Design review of a minibinder against ribosomal silencing factor RsfS

This site on RsfS, a ribosomal silencing factor from Chloroflexota, poses a problem of mixed chemistry. Aromatic and aliphatic side chains from its strands and helices lie among acidic residues and exposed backbone groups. A binder has to cover the nonpolar surface while leaving the polar groups either a partner or access to water.

Target sequence: MERLKETRLFKLEEAEYHLAGGVALDTLELARHIVETIADKKGENVLLLDIQNISILADYFVIGSTTSERQAKAIVAEIKQEMKQTFDVRPLHIEGEPDSGWVLMDYGDVVVHLLTQEMRDYYDLEDLWQDGRTVVRML

Starting binder, 67 residues: MLPPPDPEPLFYLVYQIYEKLSPVDLDYDDLEEVAEAVLDLYEEKPEAFETNEDFKKIVKEKIEEVR

Structure prediction before any mutation:
């Protein structure tokens, strides 16, 4: 699928990603800001995982639970606005629709997963990535 | 009752599972084929996807079939 070719793995050679990702403050600070944005919009069970040393897909995963399509739309919109205003960064991809129960926002070094709690419990990304380091956990 | 995911996040999930579970090097066409096969099975036999363990087992089986 063309979507996989647009992941971090394939973008590293063609984009200024290396320049932006070379500053530790940019990547972790970006991830922390996303966590705060989700929490401000009343997203639940927000988790920031450091996976830098166990995956080539990203440096950090942000995982949050949504309670409605309307909330998911609001969270996605606010993350986009905050990332542009604060870091001048746009997502590489946004996959899934807010009404599907799972939205993925790909910021290269940081990947955001917004799921309903039911979908989150079923797919259990936390178990798959259990070797990652928990940086933030907000209930 | 498990809600079906949109296809695009499922492709990313299959890729994540591939990195963690597969000893073989698959290309994009293979990963797409795996994701489509998983979705097709879900549409045909949703009862086969009762648990996360069932899902992971099915993904692993489809990866091995594409090889």
């Amino acid at each position: 699928m063309e979507r996989l070719k647009e992941t971090r793995l394939f973008k590293l050679e063609e984009a200024e990603y290396h320049l932006a990702g070379g500053v530790a403050l940019d990547t972790l600070e970006l991830a922390r800001h996303i966590v705060e944005t989700i929490a401000d919009k009343k997203g639940e069970n927000v988790l920031l995982l450091d996976i830098q040393n166990i995956s080539i897909l990203a440096d950090y995963f942000v995982i949050g639970s949504t309670t409605s399509e309307r909330q998911a739309k609001a969270i996605v919109a606010e993350i986009k606005q905050e990332m542009k205003q604060t870091f001048d960064v746009r997502p590489l991809h946004i996959e899934g629709e807010p009404d599907s129960g799972w939205v993925l926002m790909d910021y290269g070094d940081v990947v955001v997963h917004l799921l309903t709690q039911e979908m989150r419990d079923y797919y259990d990304l936390e178990d798959l990535w259990q070797d990652g380091r928990t940086v933030v956990r907000m209930l | 009752m498990l809600p079906p995911p949109d296809p695009e996040p499922l492709f990313y999930l299959v890729y994540q599972i591939y990195e963690k579970l597969s000893p073989v090097d698959l290309d994009y066409d293979d990963l797409e084929e795996v994701a489509e096969a998983v979705l097709d099975l879900y549409e045909e036999k949703p009862e086969a996807f009762e648990t996360n363990e069932d899902f992971k087992k099915i993904v692993k089986e489809k990866i091995e079939e594409v090889r």

All structures and binding outcomes described here are computational estimates, and none has been measured. Each candidate is made from, and compared with, the best design so far, called the template.

1. E32K, in the binder's second helix, ranks about level with the starting design. The glutamate lies against target M1 and hydrogen bonds to its backbone, whereas the lysine finds no lasting partner. Elsewhere, binder L31 meets target L9, and the backbone of binder T51 bonds to target Y122. These gains may offset the loss, or the contact with the target's terminus may be worth little. The template is unchanged.

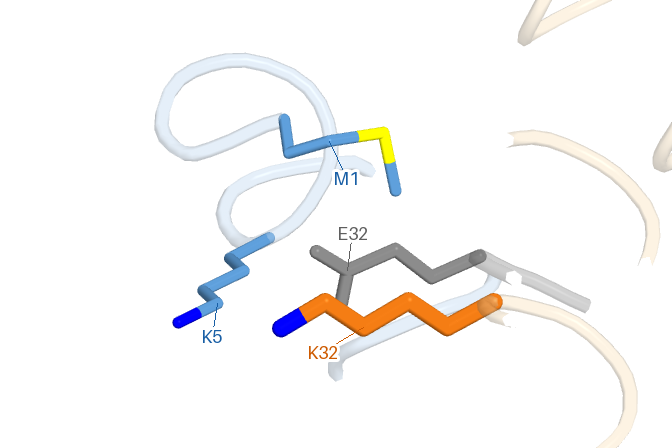
E32K near target M1 and K5, with the old binder laid onto the new pose, the old side chain gray, the new one orange and target residues blue. Dashes in these pictures mark polar contacts in a single prediction; the text counts only contacts that most of the models share.

2. P3V, in the binder's N-terminal loop, makes little difference to the ranking. The proline rests on target M119, while the valine only grazes target Y123. Nearby contacts are reshuffled: binder P4 replaces P5 against target Y123, and binder L2 leaves target Y122. The loop appears to trade one arrangement for another of similar value, and the mutation is not kept.

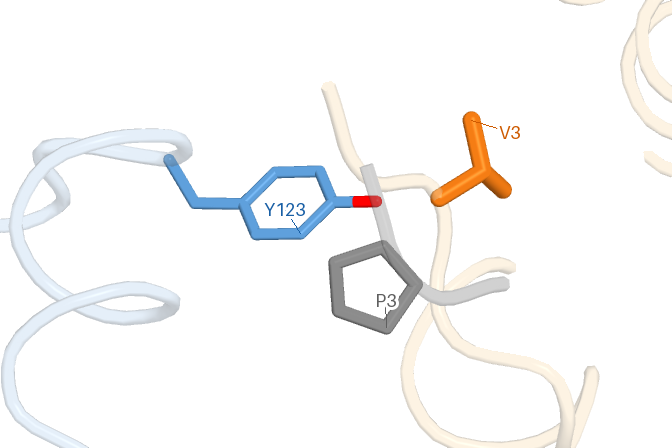
P3V beside target Y123, with the old binder laid onto the new pose.

3. Y12L, in the first helix, is expected neither to help nor to hurt. The tyrosine touches target T7, E95 and L104 and hydrogen bonds to the backbone of target R3. Leucine keeps L104 and adds target L4, though binder Q16 loses its hydrogen bond to target W129. In this template a smaller nonpolar side chain seems an adequate substitute, but it brings no advantage and Y12 stays.

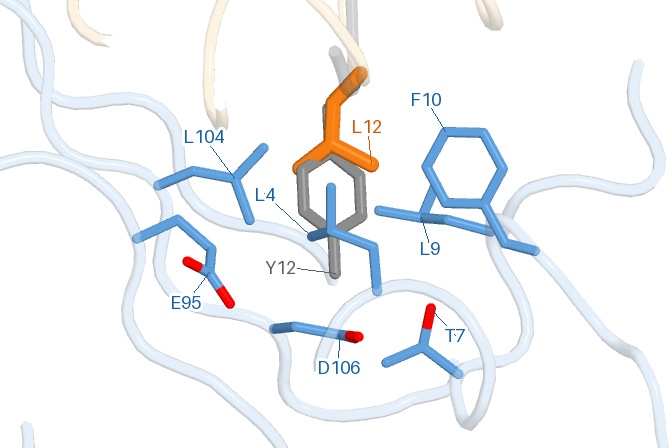
Y12L among target residues including L4, T7, E95 and L104.

4. With Y28E, in the loop after the first helix, the ranking is essentially unchanged. Glutamate lies against target L4, K5 and F10, as the tyrosine does, and also reaches target M1. Its methylene groups may supply enough of the contact that the ring provides. The starting design remains the template.

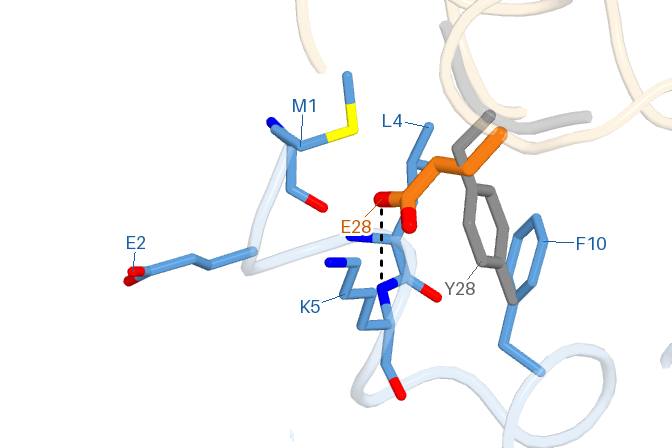
Y28E with target M1, L4, K5 and F10.

5. P9I, in the first helix, is predicted to strengthen binding greatly. Proline contacts target E95, G96 and W102. Isoleucine gives up G96 but extends along the target's strand to V103 and L104. Binder Y12 also shifts, leaving target T7 for L57, F61 and H113. The likely explanation is that a larger, branched hydrocarbon fills this part of the sheet more completely, and removing a proline may also let the helix settle differently. P9I is carried forward.

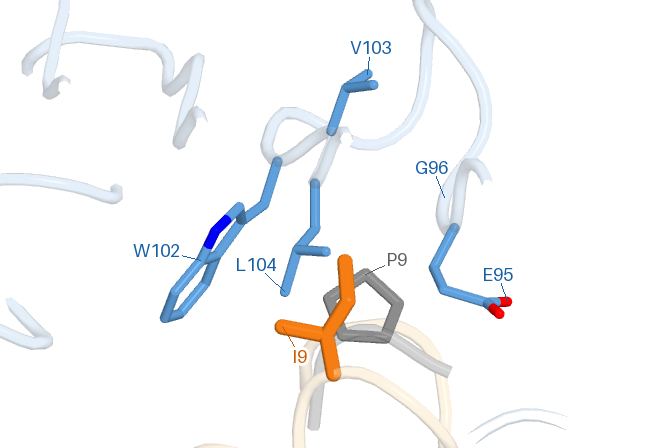
P9I against target E95, G96, W102, V103 and L104.

6. E19R, toward the end of the first helix, ranks far lower than the P9I template. Glutamate hydrogen bonds to target S55 and the backbone of I56, whereas arginine bonds to the backbone of target I54. Farther along the interface, binder I9 loses target V103, and binder Y12 loses target F61 and H113. This target loop appears to offer hydrogen bond donors, which suit a carboxylate and which arginine, itself a donor, cannot satisfy. E19 is retained.

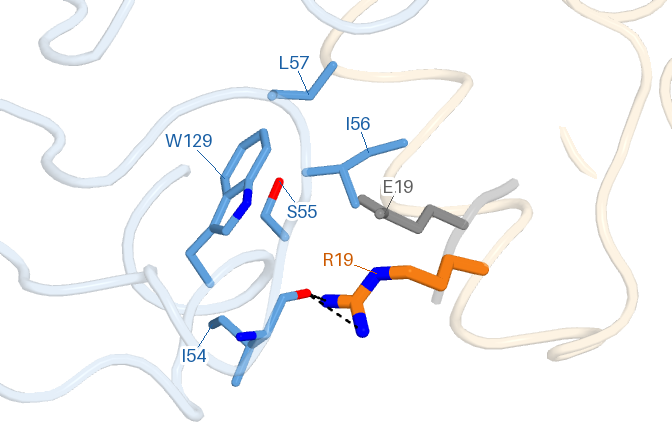
E19R beside target I54, S55, I56, L57 and W129.

7. I9A is expected to hurt badly. Where isoleucine spans target E95, W102, V103 and L104, alanine only brushes E95. Binder P5 also loses target W102, and binder Y12 loses target F61 and H113. Alanine is an excellent helix former, so the benefit of P9I probably comes from nonpolar bulk more than from simply removing proline. The template keeps I9.

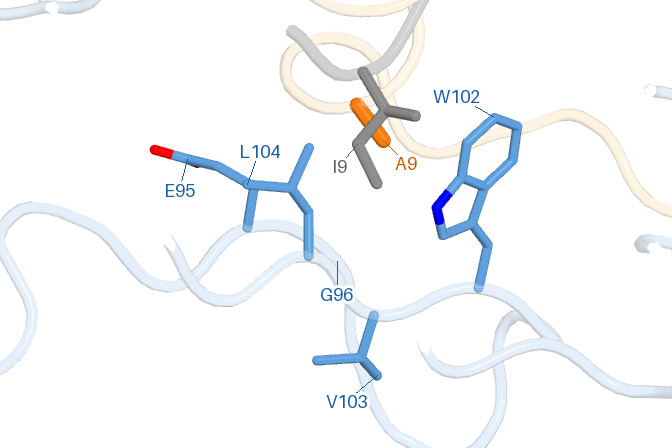
I9A with target E95, W102, V103 and L104.

8. F49N, in the loop before the third helix, ranks far worse. Both residues hydrogen bond to target Y122 through their own backbone, and the visible loss is a distant one, between binder Y28 and target L9. The contacts do not account for so large a drop. The phenyl ring may support the binder's own fold in a way that a small polar amide cannot. The mutation is dropped.

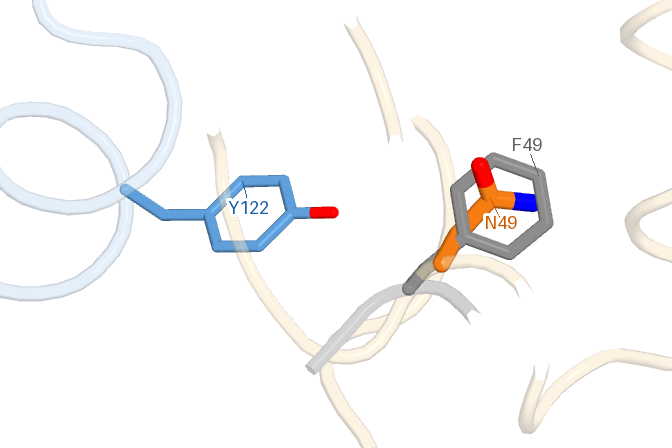
F49N next to target Y122.

9. L21M, at the end of the first helix, ranks higher than the template. Neither leucine nor methionine makes a sustained contact with the target, so the interface offers no explanation. The more flexible methionine might fit better within the binder, but that is conjecture. The template becomes P9I/L21M.

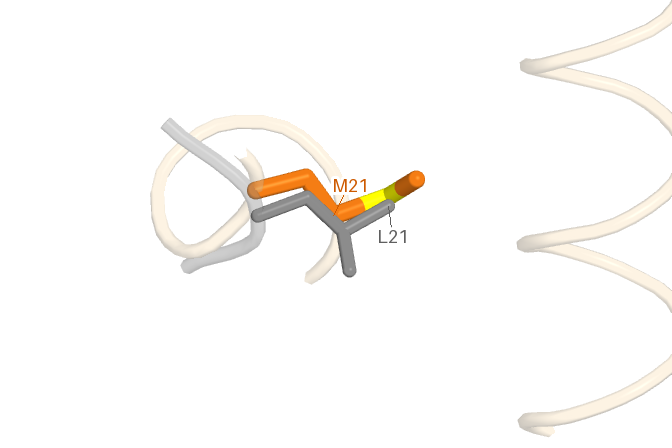
L21M, with no target residue close enough to be drawn.

10. E19R, now made on P9I/L21M, is predicted to weaken binding sharply. The glutamate's hydrogen bonds to target S55 and the I56 backbone disappear, and this time arginine has no stable target contact. Binder Y12 loses target F61 and V111, and binder Q16 also leaves F61. Similar results on both templates suggest that E19 anchors this end of the helix and helps seat its neighbors. The template stands.

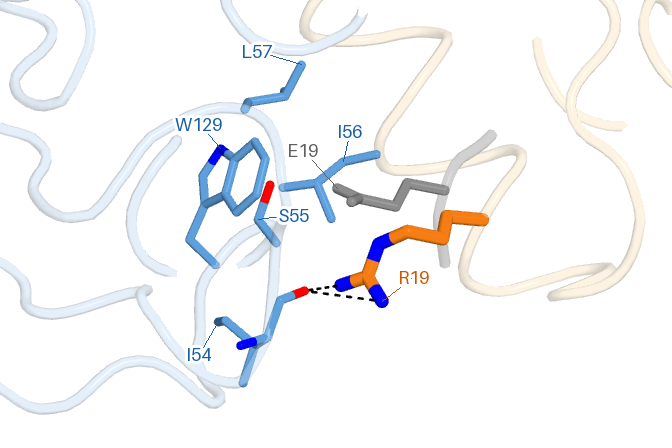
E19R in the P9I/L21M background, near target I54, S55, I56, L57 and W129.

11. N52H, in the third helix, ranks much lower. Asparagine hydrogen bonds to the backbone of target Y122 and Y123. Histidine lies against target Y122, Y123 and D124 but keeps only the bond to Y122, and binder Y12 loses target V111. The added surface contact apparently cannot replace the fit of a compact amide to this stretch of backbone. N52 stays.

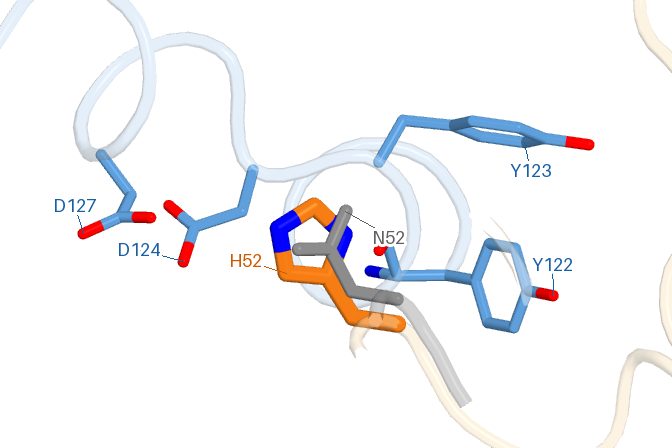
N52H with target Y122, Y123, D124 and D127.

12. D6T, in the N-terminal loop, leaves the ranking about where it is. Aspartate and threonine both sit against target G96, and no other contact changes. The negative charge therefore seems dispensable here, at least when another small polar residue takes its place. The mutation is not carried forward.

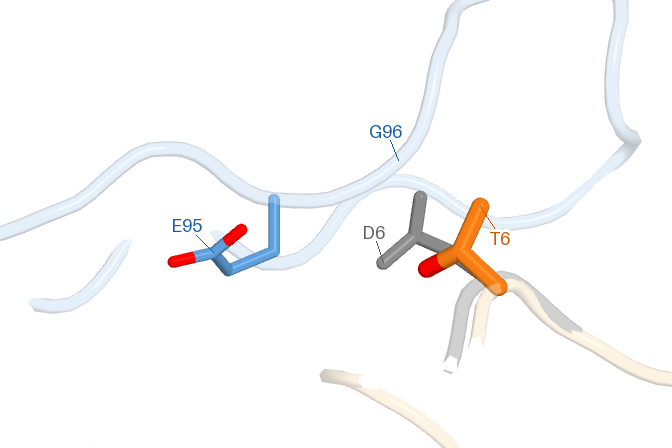
D6T beside target E95 and G96.

13. F49P is expected to hurt. The backbone hydrogen bond to target Y122 survives, as it does with asparagine, so the contacts again leave the result unexplained. Both replacements remove a large aromatic side chain, which fits a structural role for F49 within the binder. The phenylalanine is retained.

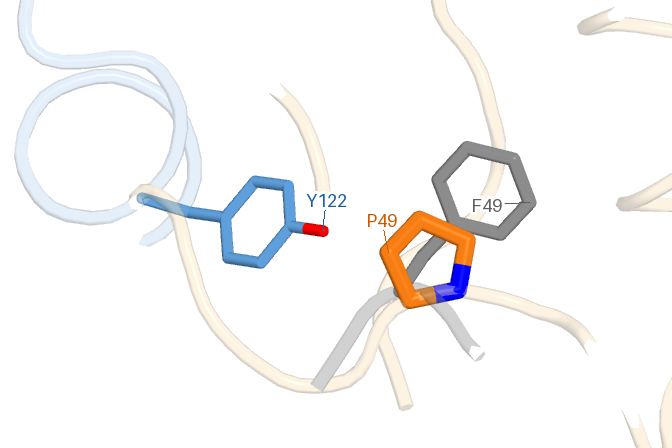
F49P next to target Y122.

14. F11Q, in the first helix, ranks better. In this template the phenylalanine has no persistent target contact, while glutamine rests against target L4. Binder Y15 also reaches L4, and binder E8 forms a salt bridge with target R3. A flexible polar side chain at this edge may let the target's N-terminal helix lie closer than a bulky ring allows. The template becomes P9I/F11Q/L21M.

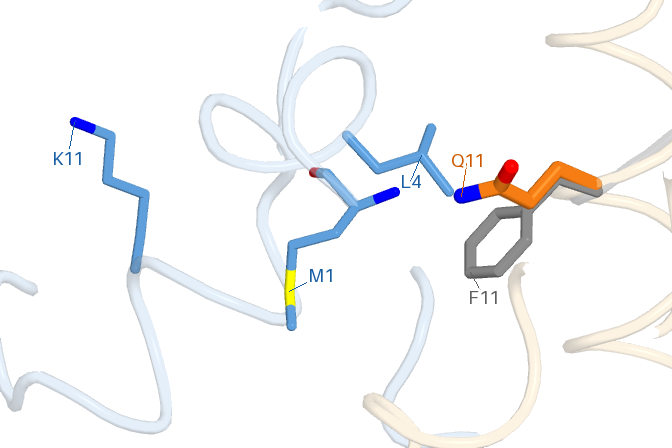
F11Q near target M1, L4 and K11.

15. L2I, near the binder's N-terminus, ranks far lower. Leucine touches target E118, M119 and Y122, and isoleucine exchanges M119 for Y123. Binder P3 gains a backbone hydrogen bond to Y123, but binder E19 loses its bond to the target I56 backbone and binder Y28 leaves target L57. Moving the branch closer to the main chain may shift the loop and disturb the whole pose, although the local changes look small for such a penalty. L2 is kept.

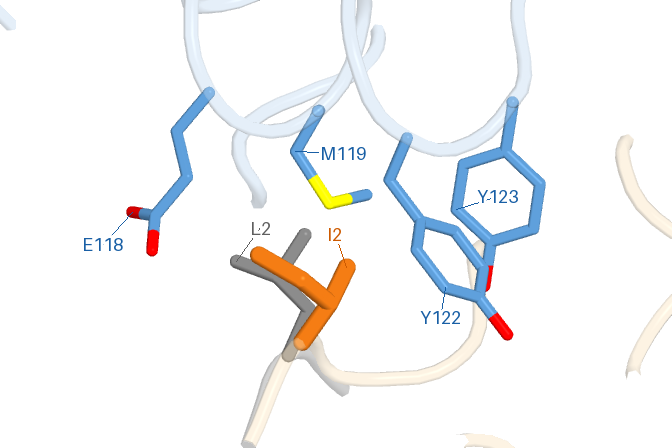
L2I among target E118, M119, Y122 and Y123.

16. Y28S is predicted to weaken binding considerably. In the current template the tyrosine contacts target L9 and L57, whereas serine touches only target F10. The salt bridge from binder E8 to target R3 is lost, as are the contacts of binder Y12 with target L57 and F61. Since glutamate is tolerated here in the starting design, reach may matter more than aromaticity, though the different templates limit that comparison. Y28 remains.

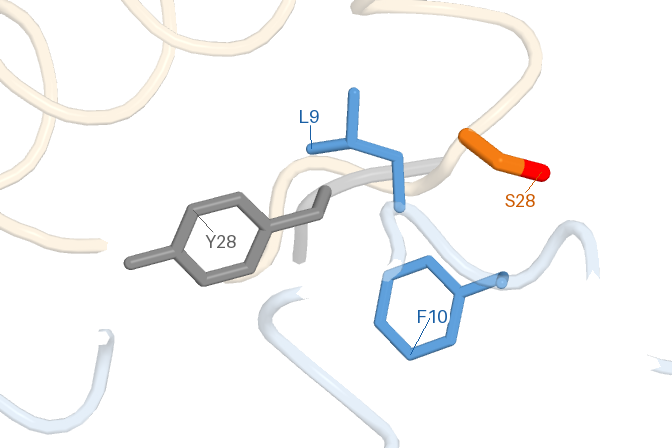
Y28S near target L9 and F10, with the old binder laid onto the new pose.

17. N52K ranks much worse than the template. Lysine lies along target Y122 and forms a salt bridge with target D124, but it gives up the asparagine's hydrogen bonds to the Y122 and Y123 backbone. Binder E19 and Y28 both lose target L57. Taken with N52H, this suggests that hydrogen bond geometry counts for more here than added contact or complementary charge. The mutation is not adopted.

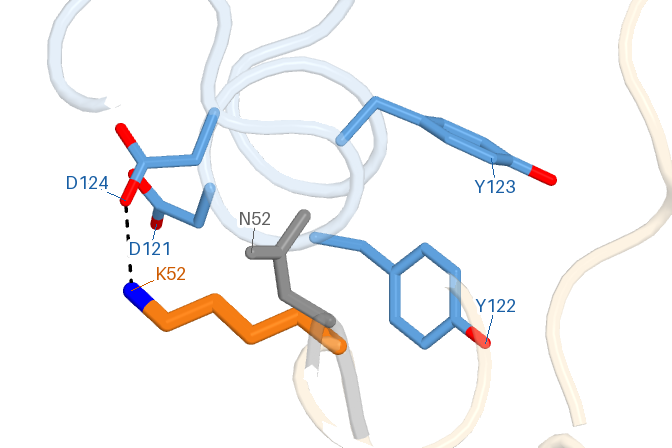
N52K with target D121, Y122, Y123 and D124.

18. K20Q, late in the first helix, is expected to hurt a great deal. Lysine lies across target L128 and W129, and glutamine replaces that packing with a hydrogen bond to the L128 backbone. Binder Y12 moves off target L57, F61 and V111 and bonds to target D106. Lysine's long hydrocarbon stem is probably what this nonpolar patch needs, and the new polar contacts do not appear to compensate. The template is unchanged.

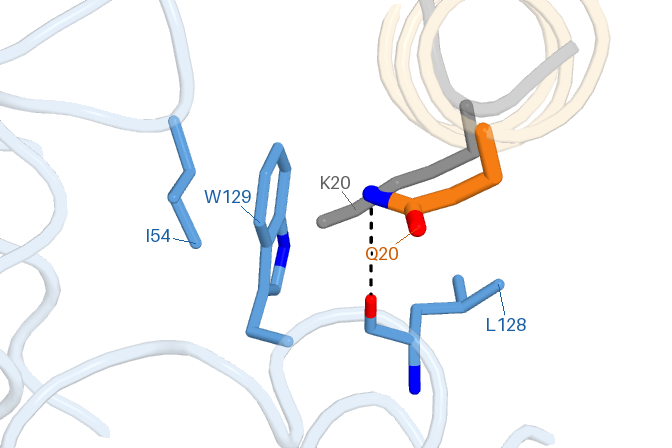
K20Q beside target I54, L128 and W129.

The best design overall is P9I/F11Q/L21M. It ranks far higher than the starting design, and its interface is predicted with confidence.

Final sequence: MLPPPDPEILQYLVYQIYEKMSPVDLDYDDLEEVAEAVLDLYEEKPEAFETNEDFKKIVKEKIEEVR

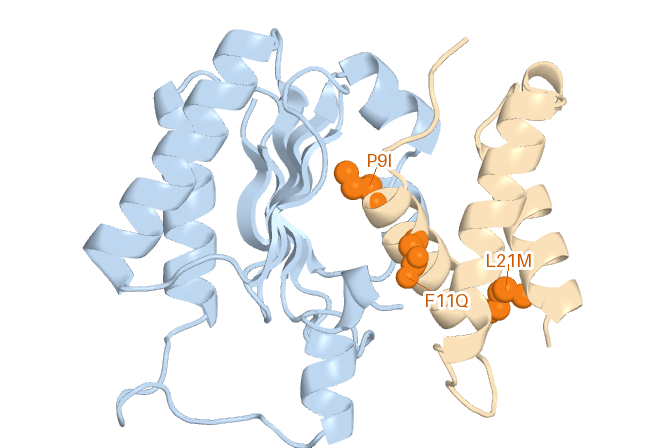
The final complex, with the target pale blue, the binder pale orange and the side chains changed by P9I/F11Q/L21M shown as orange spheres.

The predictions favor a binder whose first helix covers the target's nonpolar sheet and the residues around it. Binder position 9 needs a substantial hydrophobic side chain, with isoleucine reaching target W102, V103 and L104 far more fully than proline or alanine. Beside it, binder Y12 lies on target L57, F61, L104, V111 and H113. Many lower-ranking candidates lose part of that packing, although leucine is tolerated at position 12 before P9I is introduced. Binder L13, Y15 and Q16 complete this face, but their contributions are untested.

At the end of that helix, the models prefer a hydrogen bond acceptor, glutamate, at binder position 19 for target S55 and the I56 backbone, and a long lysine stem at position 20 for target L128 and W129. Around target Y122 and Y123, they favor asparagine at binder position 52 to engage the backbone, and leucine at position 2 against target E118, M119 and Y122. Toward the target's N-terminal helix, they favor glutamine over phenylalanine at binder position 11 and a side chain with some reach at position 28. Binder M21 and F49 are also preferred, for reasons the target contacts do not reveal.

The changes predicted to be costly are shrinking binder position 9 or 28, putting arginine at 19, shortening 20 to glutamine, exchanging leucine for isoleucine at 2, removing the ring at 49, and trading the backbone hydrogen bonds of N52 for bulk or a salt bridge. Binder positions 3, 6 and 32 tolerate the substitutions tried and appear to leave more room for variation.